# Designing a minibinder for dynein light chain Tctex-type 1

The target is dynein light chain Tctex-type 1 from Ochrophyta.

Target sequence: MDFVETGEEFLLEDVDTTIKSAIGSVLNDAVFNASKVNDWSNNIISSGLKGLQSLNRPFKYVLTVIIMQKNGAGLTTAVSTFWDATKDGLCKVTWENASMHCIVTVYGVSLNLDSPSETD

Starting binder: SINGYEIRLVSQEQFADNIYEFIYLAVHEESGERIPFIAIFIFENGRWLIEYSVSYEDEDTFGREDINATDLTPEELREIAEEVFREAIAEILN

Co-folded model of the target and the binder:
Amino acid sequence: MDFVETGEEFLLEDVDTTIKSAIGSVLNDAVFNASKVNDWSNNIISSGLKGLQSLNRPFKYVLTVIIMQKNGAGLTTAVSTFWDATKDGLCKVTWENASMHCIVTVYGVSLNLDSPSETD
Amino acid sequence: SINGYEIRLVSQEQFADNIYEFIYLAVHEESGERIPFIAIFIFENGRWLIEYSVSYEDEDTFGREDINATDLTPEELREIAEEVFREAIAEILN
């Protein structure tokens, strides 16, 4: 994530830590079970949003969750098109235990619209 | 644009052969207010599913739906994500 030149920061480290805690509280050392993926995902989203709101930063957050079974195959990622807003933030949080990977994407929209600073 | 918002693709990513993610932002042309949207498509059990999240004012909306389609290209998935977002904006702002 590129540097943001505003009076407010997205606080990537705090977001990462908060989300990893939320994932851990739901998945812990559970073994992958396809029938539980929906419930786990919903619980991670709910817990993650609650934790992010507790940071008390001027952001609105959206989250998505992917839970994948470890089966020896590597993850494949394609290059993204990226639009960089000077005040917004994006964090991709990865987590794993013995049997699964979890990837959470967090996008934060800054609520501080009255601080133009130097861009534009 | 829709209801004064310009829809912009922020990112797209393929996590696996069967998993795509799109992030959109709607930016109001006059106020600069921004509405974020994430959509993930997952192909499983012979059809595509979409999961999406949108946040507006004090509300967060999470949806998960079957698309009932089997042969979609990444461009078609992106078009569906954008259409879902446009519909969500129209509903929220009605």
């Amino acid at each position: 994530m590129d540097f943001v030149e505003t009076g407010e920061e997205f606080l990537l480290e705090d977001v990462d830590t908060t989300i990893k805690s939320a994932i851990g509280s739901v998945l812990n050392d559970a073994v992958f079970n396809a029938s539980k993926v929906n419930d786990w995902s919903n619980n991670i989203i709910s817990s993650g949003l609650k934790g992010l709101q507790s940071l008390n930063r001027p952001f609105k957050y959206v989250l998505t969750v992917i839970i994948m079974q470890k089966n020896g195959a590597g993850l494949t990622t394609a290059v993204s098109t990226f639009w960089d807003a000077t005040k917004d933030g994006l964090c991709k949080v990865t987590w794993e235990n013995a049997s699964m990977h979890c990837i959470v994407t967090v996008y934060g929209v800054s609520l501080n619209l009255d601080s133009p600073s130097e861009t534009d | 644009s829709i209801n004064g918002y310009e829809i912009r693709l922020v990112s797209q990513e393929q996590f696996a052969d069967n998993i795509y993610e799109f992030i959109y932002l709607a930016v109001h042309e006059e106020s600069g207010e921004r509405i974020p949207f994430i959509a993930i498509f997952i192909f499983e059990n012979g059809r595509w599913l979409i999961e999406y999240s949108v946040s507006y004012e004090d509300e967060d909306t999470f949806g998960r739906e079957d698309i009932n389609a089997t042969d979609l290209t990444p461009e078609e998935l992106r078009e569906i994500a954008e259409e879902v977002f446009r519909e969500a904006i129209a509903e929220i702002l009605n």

Nothing here is measured: all structures and effects on binding are computed.

## Round 1: Ile23→Arg

Problem: Is Ile23→Arg predicted to affect binding at all?

Solution: Yes, it weakens it greatly, so the starting design stays. Ile23, on the binder's second strand, rests against the target's Tyr107. With arginine, no reliable complex emerges, probably because a long, charged side chain suits this greasy spot poorly.

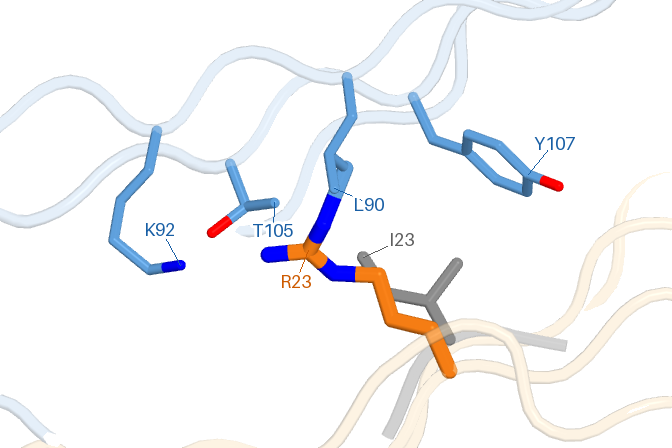
Ile23→Arg near the target's Leu90, Lys92, Thr105 and Tyr107, with the old side chain gray, the new one orange and target residues blue. Each close-up shows one of several predicted models, with close polar atoms joined by dashes; a bond that most other predictions lack is treated as absent in the text.

## Round 2: Glu51→Phe

Problem: Does Glu51→Phe tend to improve or spoil predicted binding?

Solution: It seems to do neither and is not kept. On the binder's fourth strand, glutamate grazes the target's Val65, while phenylalanine grazes its Asn38. Neither engages enough surface to matter, apparently.

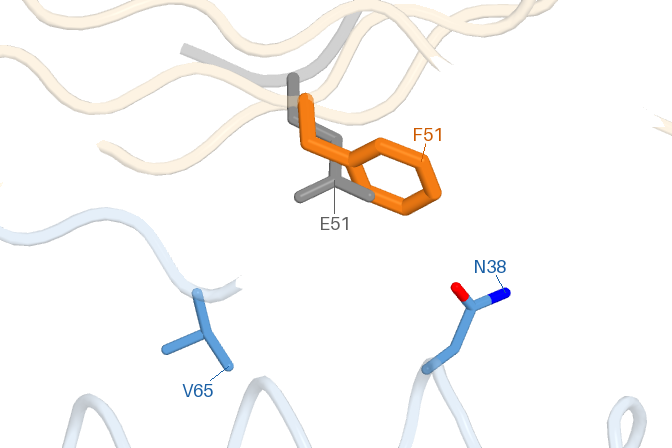
Glu51→Phe near the target's Asn38 and Val65.

## Round 3: Arg8→Tyr

Problem: Is Arg8→Tyr expected to let the binder engage the target more strongly?

Solution: No, about as strongly, so arginine stays. At this first-strand position, both side chains lie against the target's Trp83, which suggests that packing counts for more than charge here.

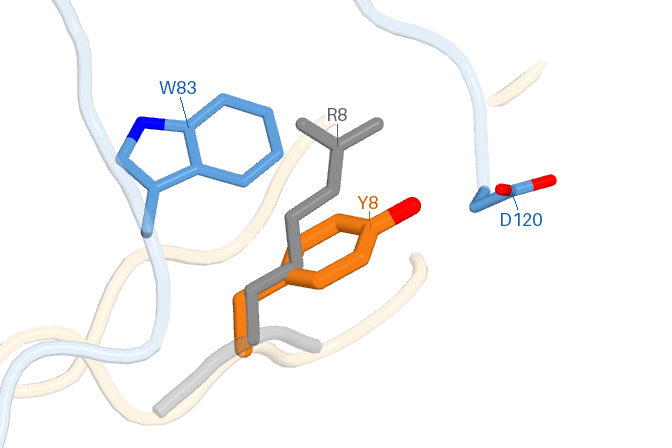
Arg8→Tyr near the target's Trp83 and Asp120.

## Round 4: Glu13→Lys

Problem: Does Glu13→Lys do anything to modelled binding?

Solution: Not really, and it is set aside. Glu13, on the binder's first strand, forms a salt bridge with the target's Lys92. Lysine gives that up and leans on the target's Val79, so the bridge appears replaceable.

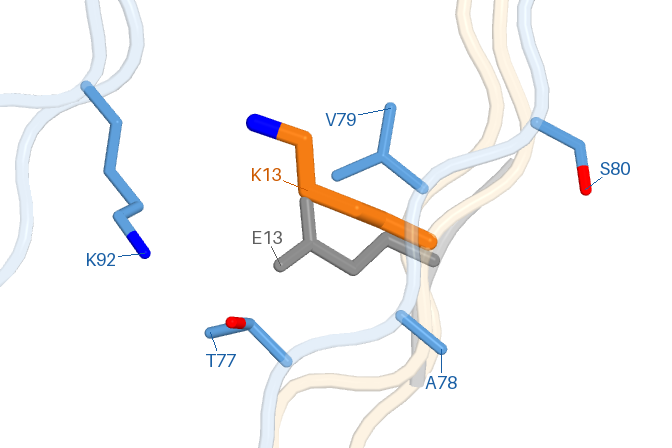
Glu13→Lys near the target's Val79 and Lys92.

## Round 5: Phe15→Leu + Ile38→Arg + Glu57→Ile

Problem: Are these substitutions predicted to help or harm binding?

Solution: They harm it severely and are dropped. Beforehand, the binder's Phe15 covers the target's Ile66 and Ile103, third-strand Ile38 sits on target residues Val62 to Thr64, and loop residue Glu57 bonds through its backbone to the target's Lys60. Afterwards, there is no dependable pose. Burying a charge at position 38 is a plausible cause, but it is not tested alone.

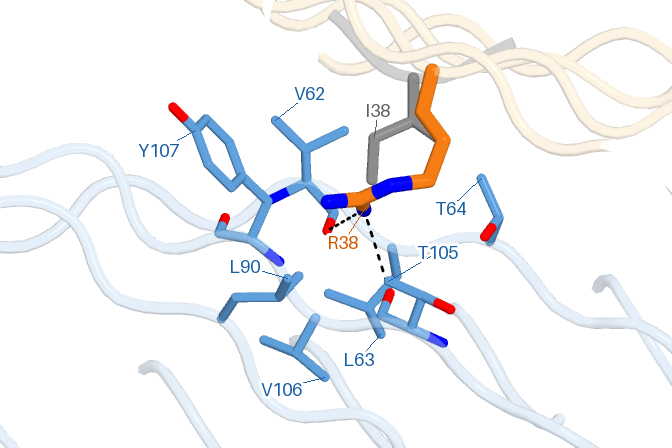
Ile38→Arg near the target's Val62, Leu63, Thr64 and Tyr107.

## Round 6: Ser11→Lys

Problem: Will Ser11→Lys give a stronger predicted grip?

Solution: No, about the same, so serine stays. Ser11, on the binder's first strand, pairs backbone to backbone with the target's Thr81. Lysine instead lies across the target's Val79, Thr81 and Leu90, seemingly an even trade.

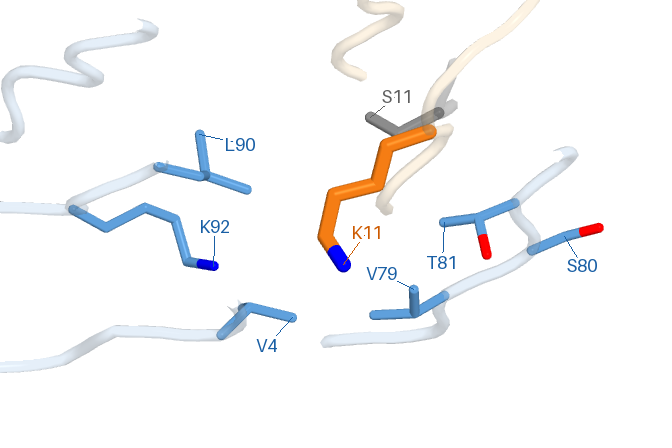
Ser11→Lys near the target's Val79, Thr81 and Leu90.

## Round 7: Glu21→Asp + Val54→Met + Glu57→Val

Problem: Does this combination change computed binding at all?

Solution: Not really, and it is not adopted. On the binder's second strand, the shorter Asp21 loses the hydrogen bond to the target's Thr64 but keeps the one to Thr105 and the Lys92 salt bridge. Binder position 54 still only brushes the target's Val62, and Val57 retains the backbone bond to the target's Lys60. Preserving most contacts probably explains the tie.

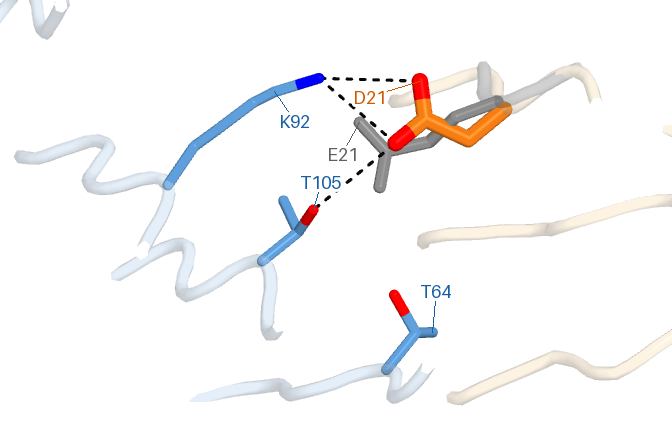
Glu21→Asp near the target's Thr64, Lys92 and Thr105.

## Round 8: Val10→Phe + Pro36→Phe + Ile40→Leu

Problem: Do these substitutions tend to improve or spoil modelled binding?

Solution: They tend to spoil it and are discarded. The binder's Val10 pairs with the backbone of the target's Phe82 and Trp83. On the third strand, Pro36 nestles against the target's Val62, Tyr107 and Val109, and Ile40 against Thr64 and Ile66. The variant cannot be placed with confidence; two new rings may crowd the interface.

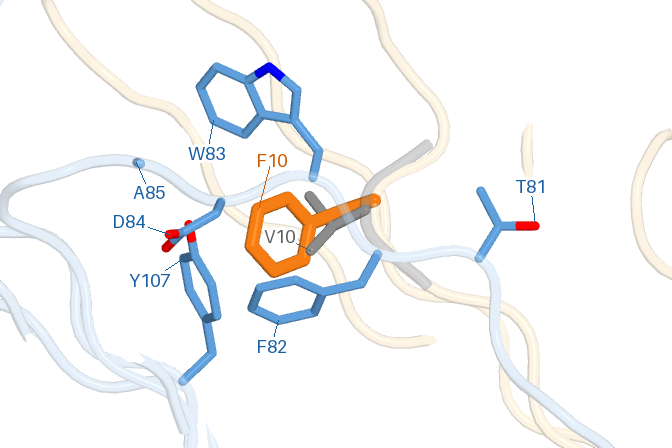
Val10→Phe near the target's Phe82 and Trp83, with the variant laid onto the earlier design's pose.

## Round 9: Asp60→Met

Problem: Is Asp60→Met expected to make the binder hold on more strongly?

Solution: Yes, more strongly, and this becomes the best design so far. On the binder's fifth strand, aspartate hardly reaches the target's Leu49 and Tyr61. Methionine settles onto the target's helical Leu49 and its Val62. A flexible, nonpolar side chain likely suits this hydrophobic patch better than a short acid.

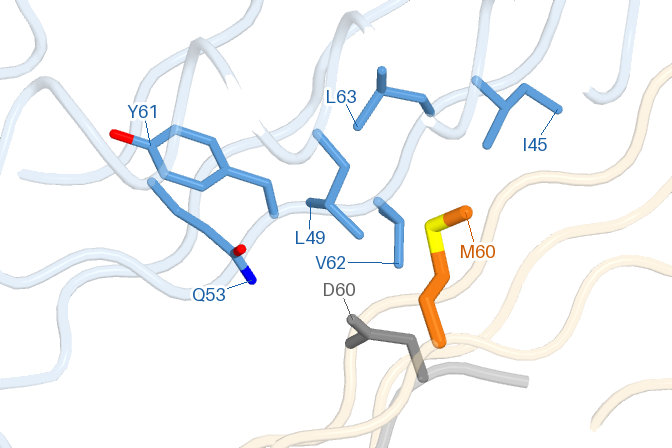
Asp60→Met near the target's Leu49, Tyr61 and Val62.

## Round 10: Glu21→Trp + Ser53→Lys + Phe62→Met

Problem: Is this trio predicted to have any effect on binding?

Solution: Yes, it falls far below the best design so far and is rejected. The binder's Glu21 has polar contacts with the target's Lys92 and Thr105, Ser53 hydrogen-bonds to the target's Leu63 backbone, and Phe62 touches the target's Ile45. No credible pose survives their replacement. Losing two small polar anchors could be responsible, though the effects cannot be separated.

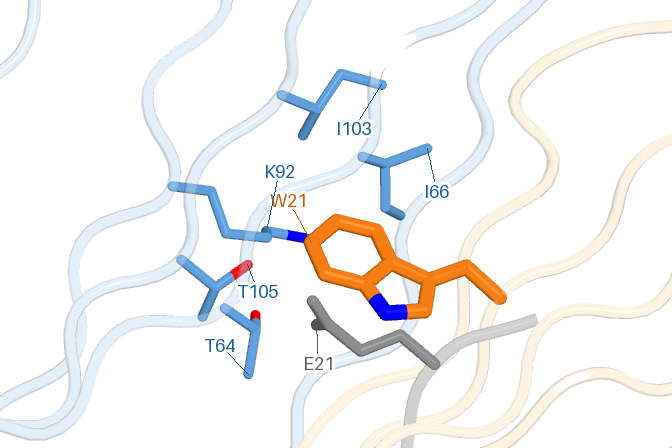
Glu21→Trp near the target's Thr64, Lys92 and Thr105.

## Round 11: Ile40→Asn + Ser55→Leu + Glu57→Gly

Problem: Does this set tend to improve or spoil predicted binding?

Solution: It improves it greatly, and all three substitutions join Met60 in the best design so far. The binder's Asn40 keeps isoleucine's contact with the target's Ile66 and now hydrogen-bonds to Thr64. On the fourth strand, Ser55 meets only the target's Lys60, whereas leucine also reaches Val62. Gly57 makes a backbone bond to Lys60, which Glu57 by this stage only skims. Better polar pairing, added packing and a more pliable loop may all contribute.

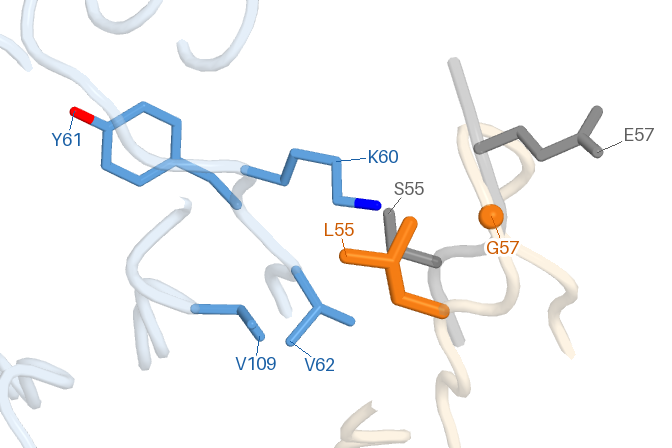
Ser55→Leu + Glu57→Gly near the target's Lys60, Tyr61 and Val62.

## Round 12: Ile2→Val + Glu51→Gln + Ser53→Ala

Problem: Will these substitutions let the modelled binder engage more strongly?

Solution: No, far less strongly, so none is kept. Binder position 2 has no steady target contact either way, and position 51 loses its faint touch on the target's Val65. On the fourth strand, alanine lacks the hydroxyl that ties Ser53 to the target's Leu63 backbone. The pose shifts, and the binder's Pro36 leaves the target's Val62, hinting that the serine helps align the partners.

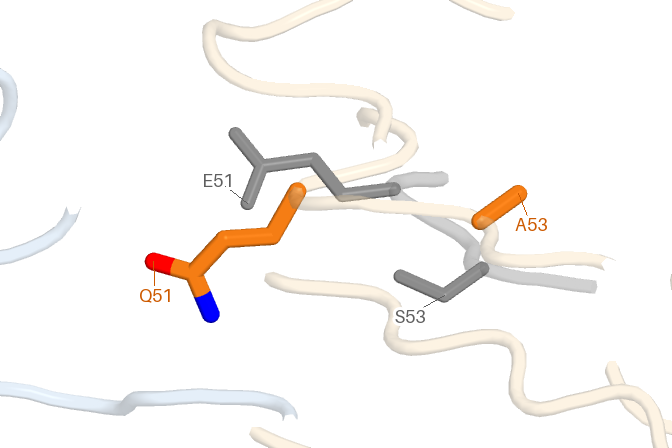
Ser53→Ala + Glu51→Gln, with the old binder laid onto the new pose and no target residue close enough to draw.

## Round 13: Phe15→Leu + Asp58→Gly + Pro74→Val

Problem: Do these changes do anything to predicted binding?

Solution: Yes, they weaken it and are dropped. On the binder's first strand, Leu15 still meets the target's Lys92 and Ile103 but loses phenylalanine's contact with Ile66 and its backbone pairing with Thr76. Loop residue Gly58 forfeits aspartate's salt bridge to the target's Lys60, while helical position 74 stays clear of the target. The smaller side chain at either 15 or 58 could explain the decline.

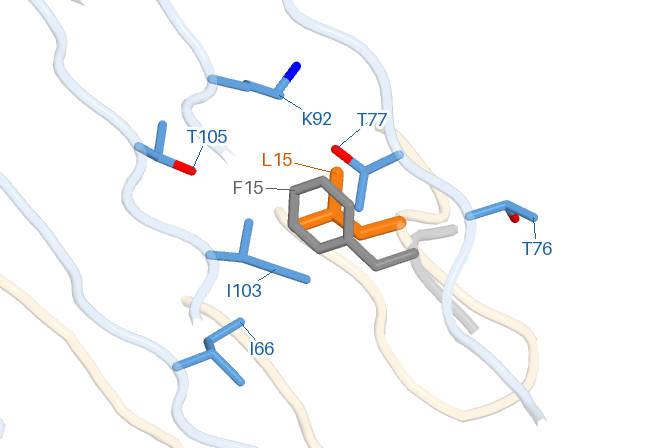
Phe15→Leu near the target's Ile66, Thr76, Lys92 and Ile103.

## Round 14: Glu30→Lys + Glu51→Gln + Glu87→Lys

Problem: Is this combination expected to help or harm binding?

Solution: It seems to do neither, so the best design so far stands. The binder's loop position 30 and helical position 87 have no lasting target contact with either charge. Gln51 turns a glancing touch into a hydrogen bond with the target's Val65 backbone, without evident benefit.

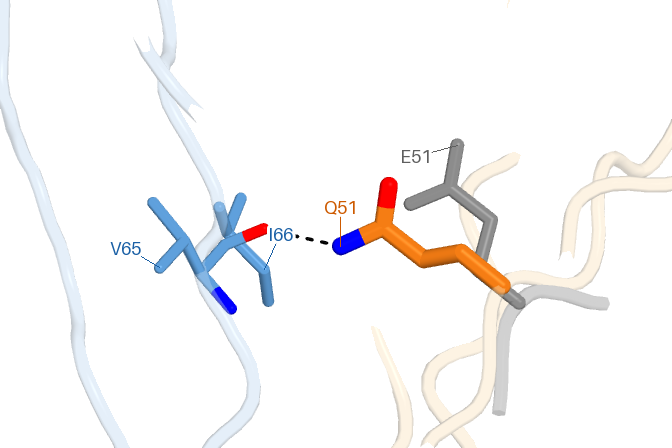
Glu51→Gln near the target's Val65 and Ile66.

## Round 15: Asn3→Leu + Glu51→Gln + Arg78→Ala

Problem: Will this set make computed binding stronger?

Solution: No, it stays about level, and nothing is carried forward. The binder's loop position 3 and helical position 78 remain off the interface, which probably explains their tolerance. Gln51 again bonds to the target's Val65 backbone, with no net gain.

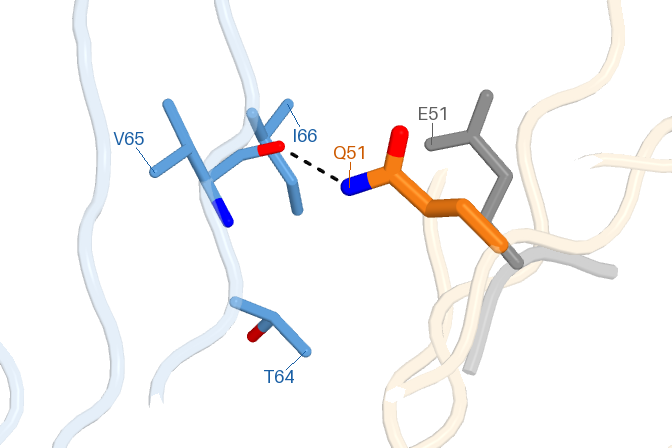
Glu51→Gln near the target's Thr64, Val65 and Ile66.

## Round 16: Ser31→Thr + Glu51→Gln + Ser53→Ala

Problem: Do these substitutions matter to predicted binding?

Solution: Yes, they weaken it sharply and are rejected. The binder's loop position 31 has no steady contact before or after, Gln51 loses touch with the target, and Ala53 loses the bond to the target's Leu63. The pose shifts as in round 12. Because Gln51 is tolerated in rounds 14 and 15, losing Ser53 is the likeliest cause, though it is never changed alone.

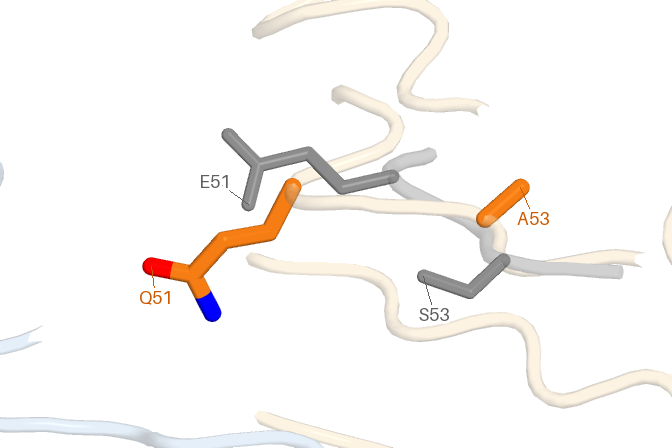
Ser53→Ala + Glu51→Gln, shown with the old binder laid onto the new pose, where no target residue is near enough to draw.

## Round 17: Leu55→Met

Problem: Does Leu55→Met tend to improve or spoil modelled binding?

Solution: It tends to spoil it, so leucine stays. The binder's Leu55 touches both Lys60 and Val62 of the target, while methionine retains only Val62. Leucine's branched shape apparently spans the pair better.

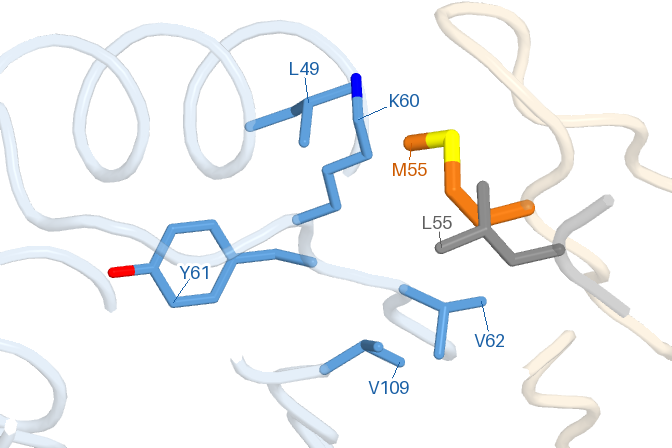
Leu55→Met near the target's Lys60 and Val62.

## Round 18: Gln12→Tyr + Ile38→Tyr + Leu55→Met

Problem: Is this trio predicted to let the binder engage more strongly?

Solution: No, far less strongly, and it is discarded. The binder's Gln12 only skirts target residues Val79 to Thr81, whereas Ile38 fits against the target's Val62, Thr64 and Thr105, and Leu55 against Lys60 and Val62. The variant has no trustworthy pose. Met55 alone does less damage, implicating the tyrosines; like arginine, tyrosine may be too large for position 38.

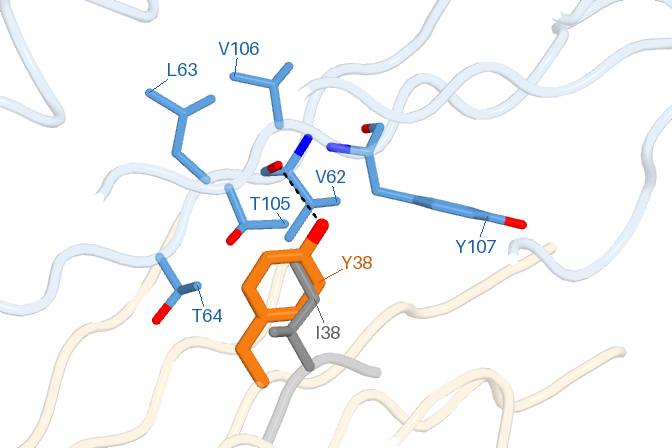
Ile38→Tyr near the target's Val62, Thr64 and Thr105.

## What this target wants from a binder

The best design overall comes from round 11 and carries Ile40→Asn + Ser55→Leu + Glu57→Gly + Asp60→Met. It is predicted to bind far better than the starting design, with a confidently modelled interface.

Final binder: SINGYEIRLVSQEQFADNIYEFIYLAVHEESGERIPFIANFIFENGRWLIEYSVLYGDEMTFGREDINATDLTPEELREIAEEVFREAIAEILN

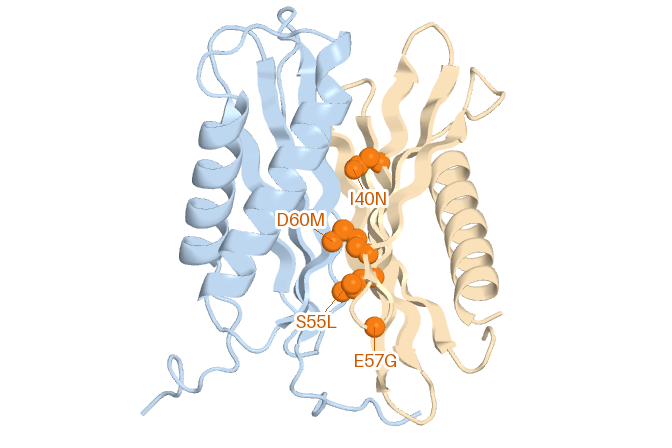
The final complex, with the target pale blue, the binder pale orange and side chains that differ from the start as orange spheres.

The predictions favor a binder whose first strand pairs with the target's backbone through Val10 and Phe15, and whose nonpolar side chains cover the target's strands. That means a ring at binder position 15, aliphatic residues at 19 and 23, and compact ones at 36 and 38. Branched Leu55 suits the target's Lys60 and Val62, while Met60 and Phe62 reach its helix at Leu49 and Ile45.

The favored polar contacts are an acid at binder position 21 for the target's Lys92 and Thr105, Arg34 for its Asp88, Asn40 for its Thr64, and Gly57 and Asp58 for its Lys60. Ser53, bonded to the target's Leu63 backbone, appears especially worth preserving. Much of this support comes from combined substitutions or from contacts alone.

The predictions argue against arginine at binder position 23 and methionine at 55 and, less directly, against bulk at 21, 36 or 38, leucine at 15 and replacing Ser53. The changes tried at 8, 11, 13 and 51, or away from the interface, bring no predicted gain.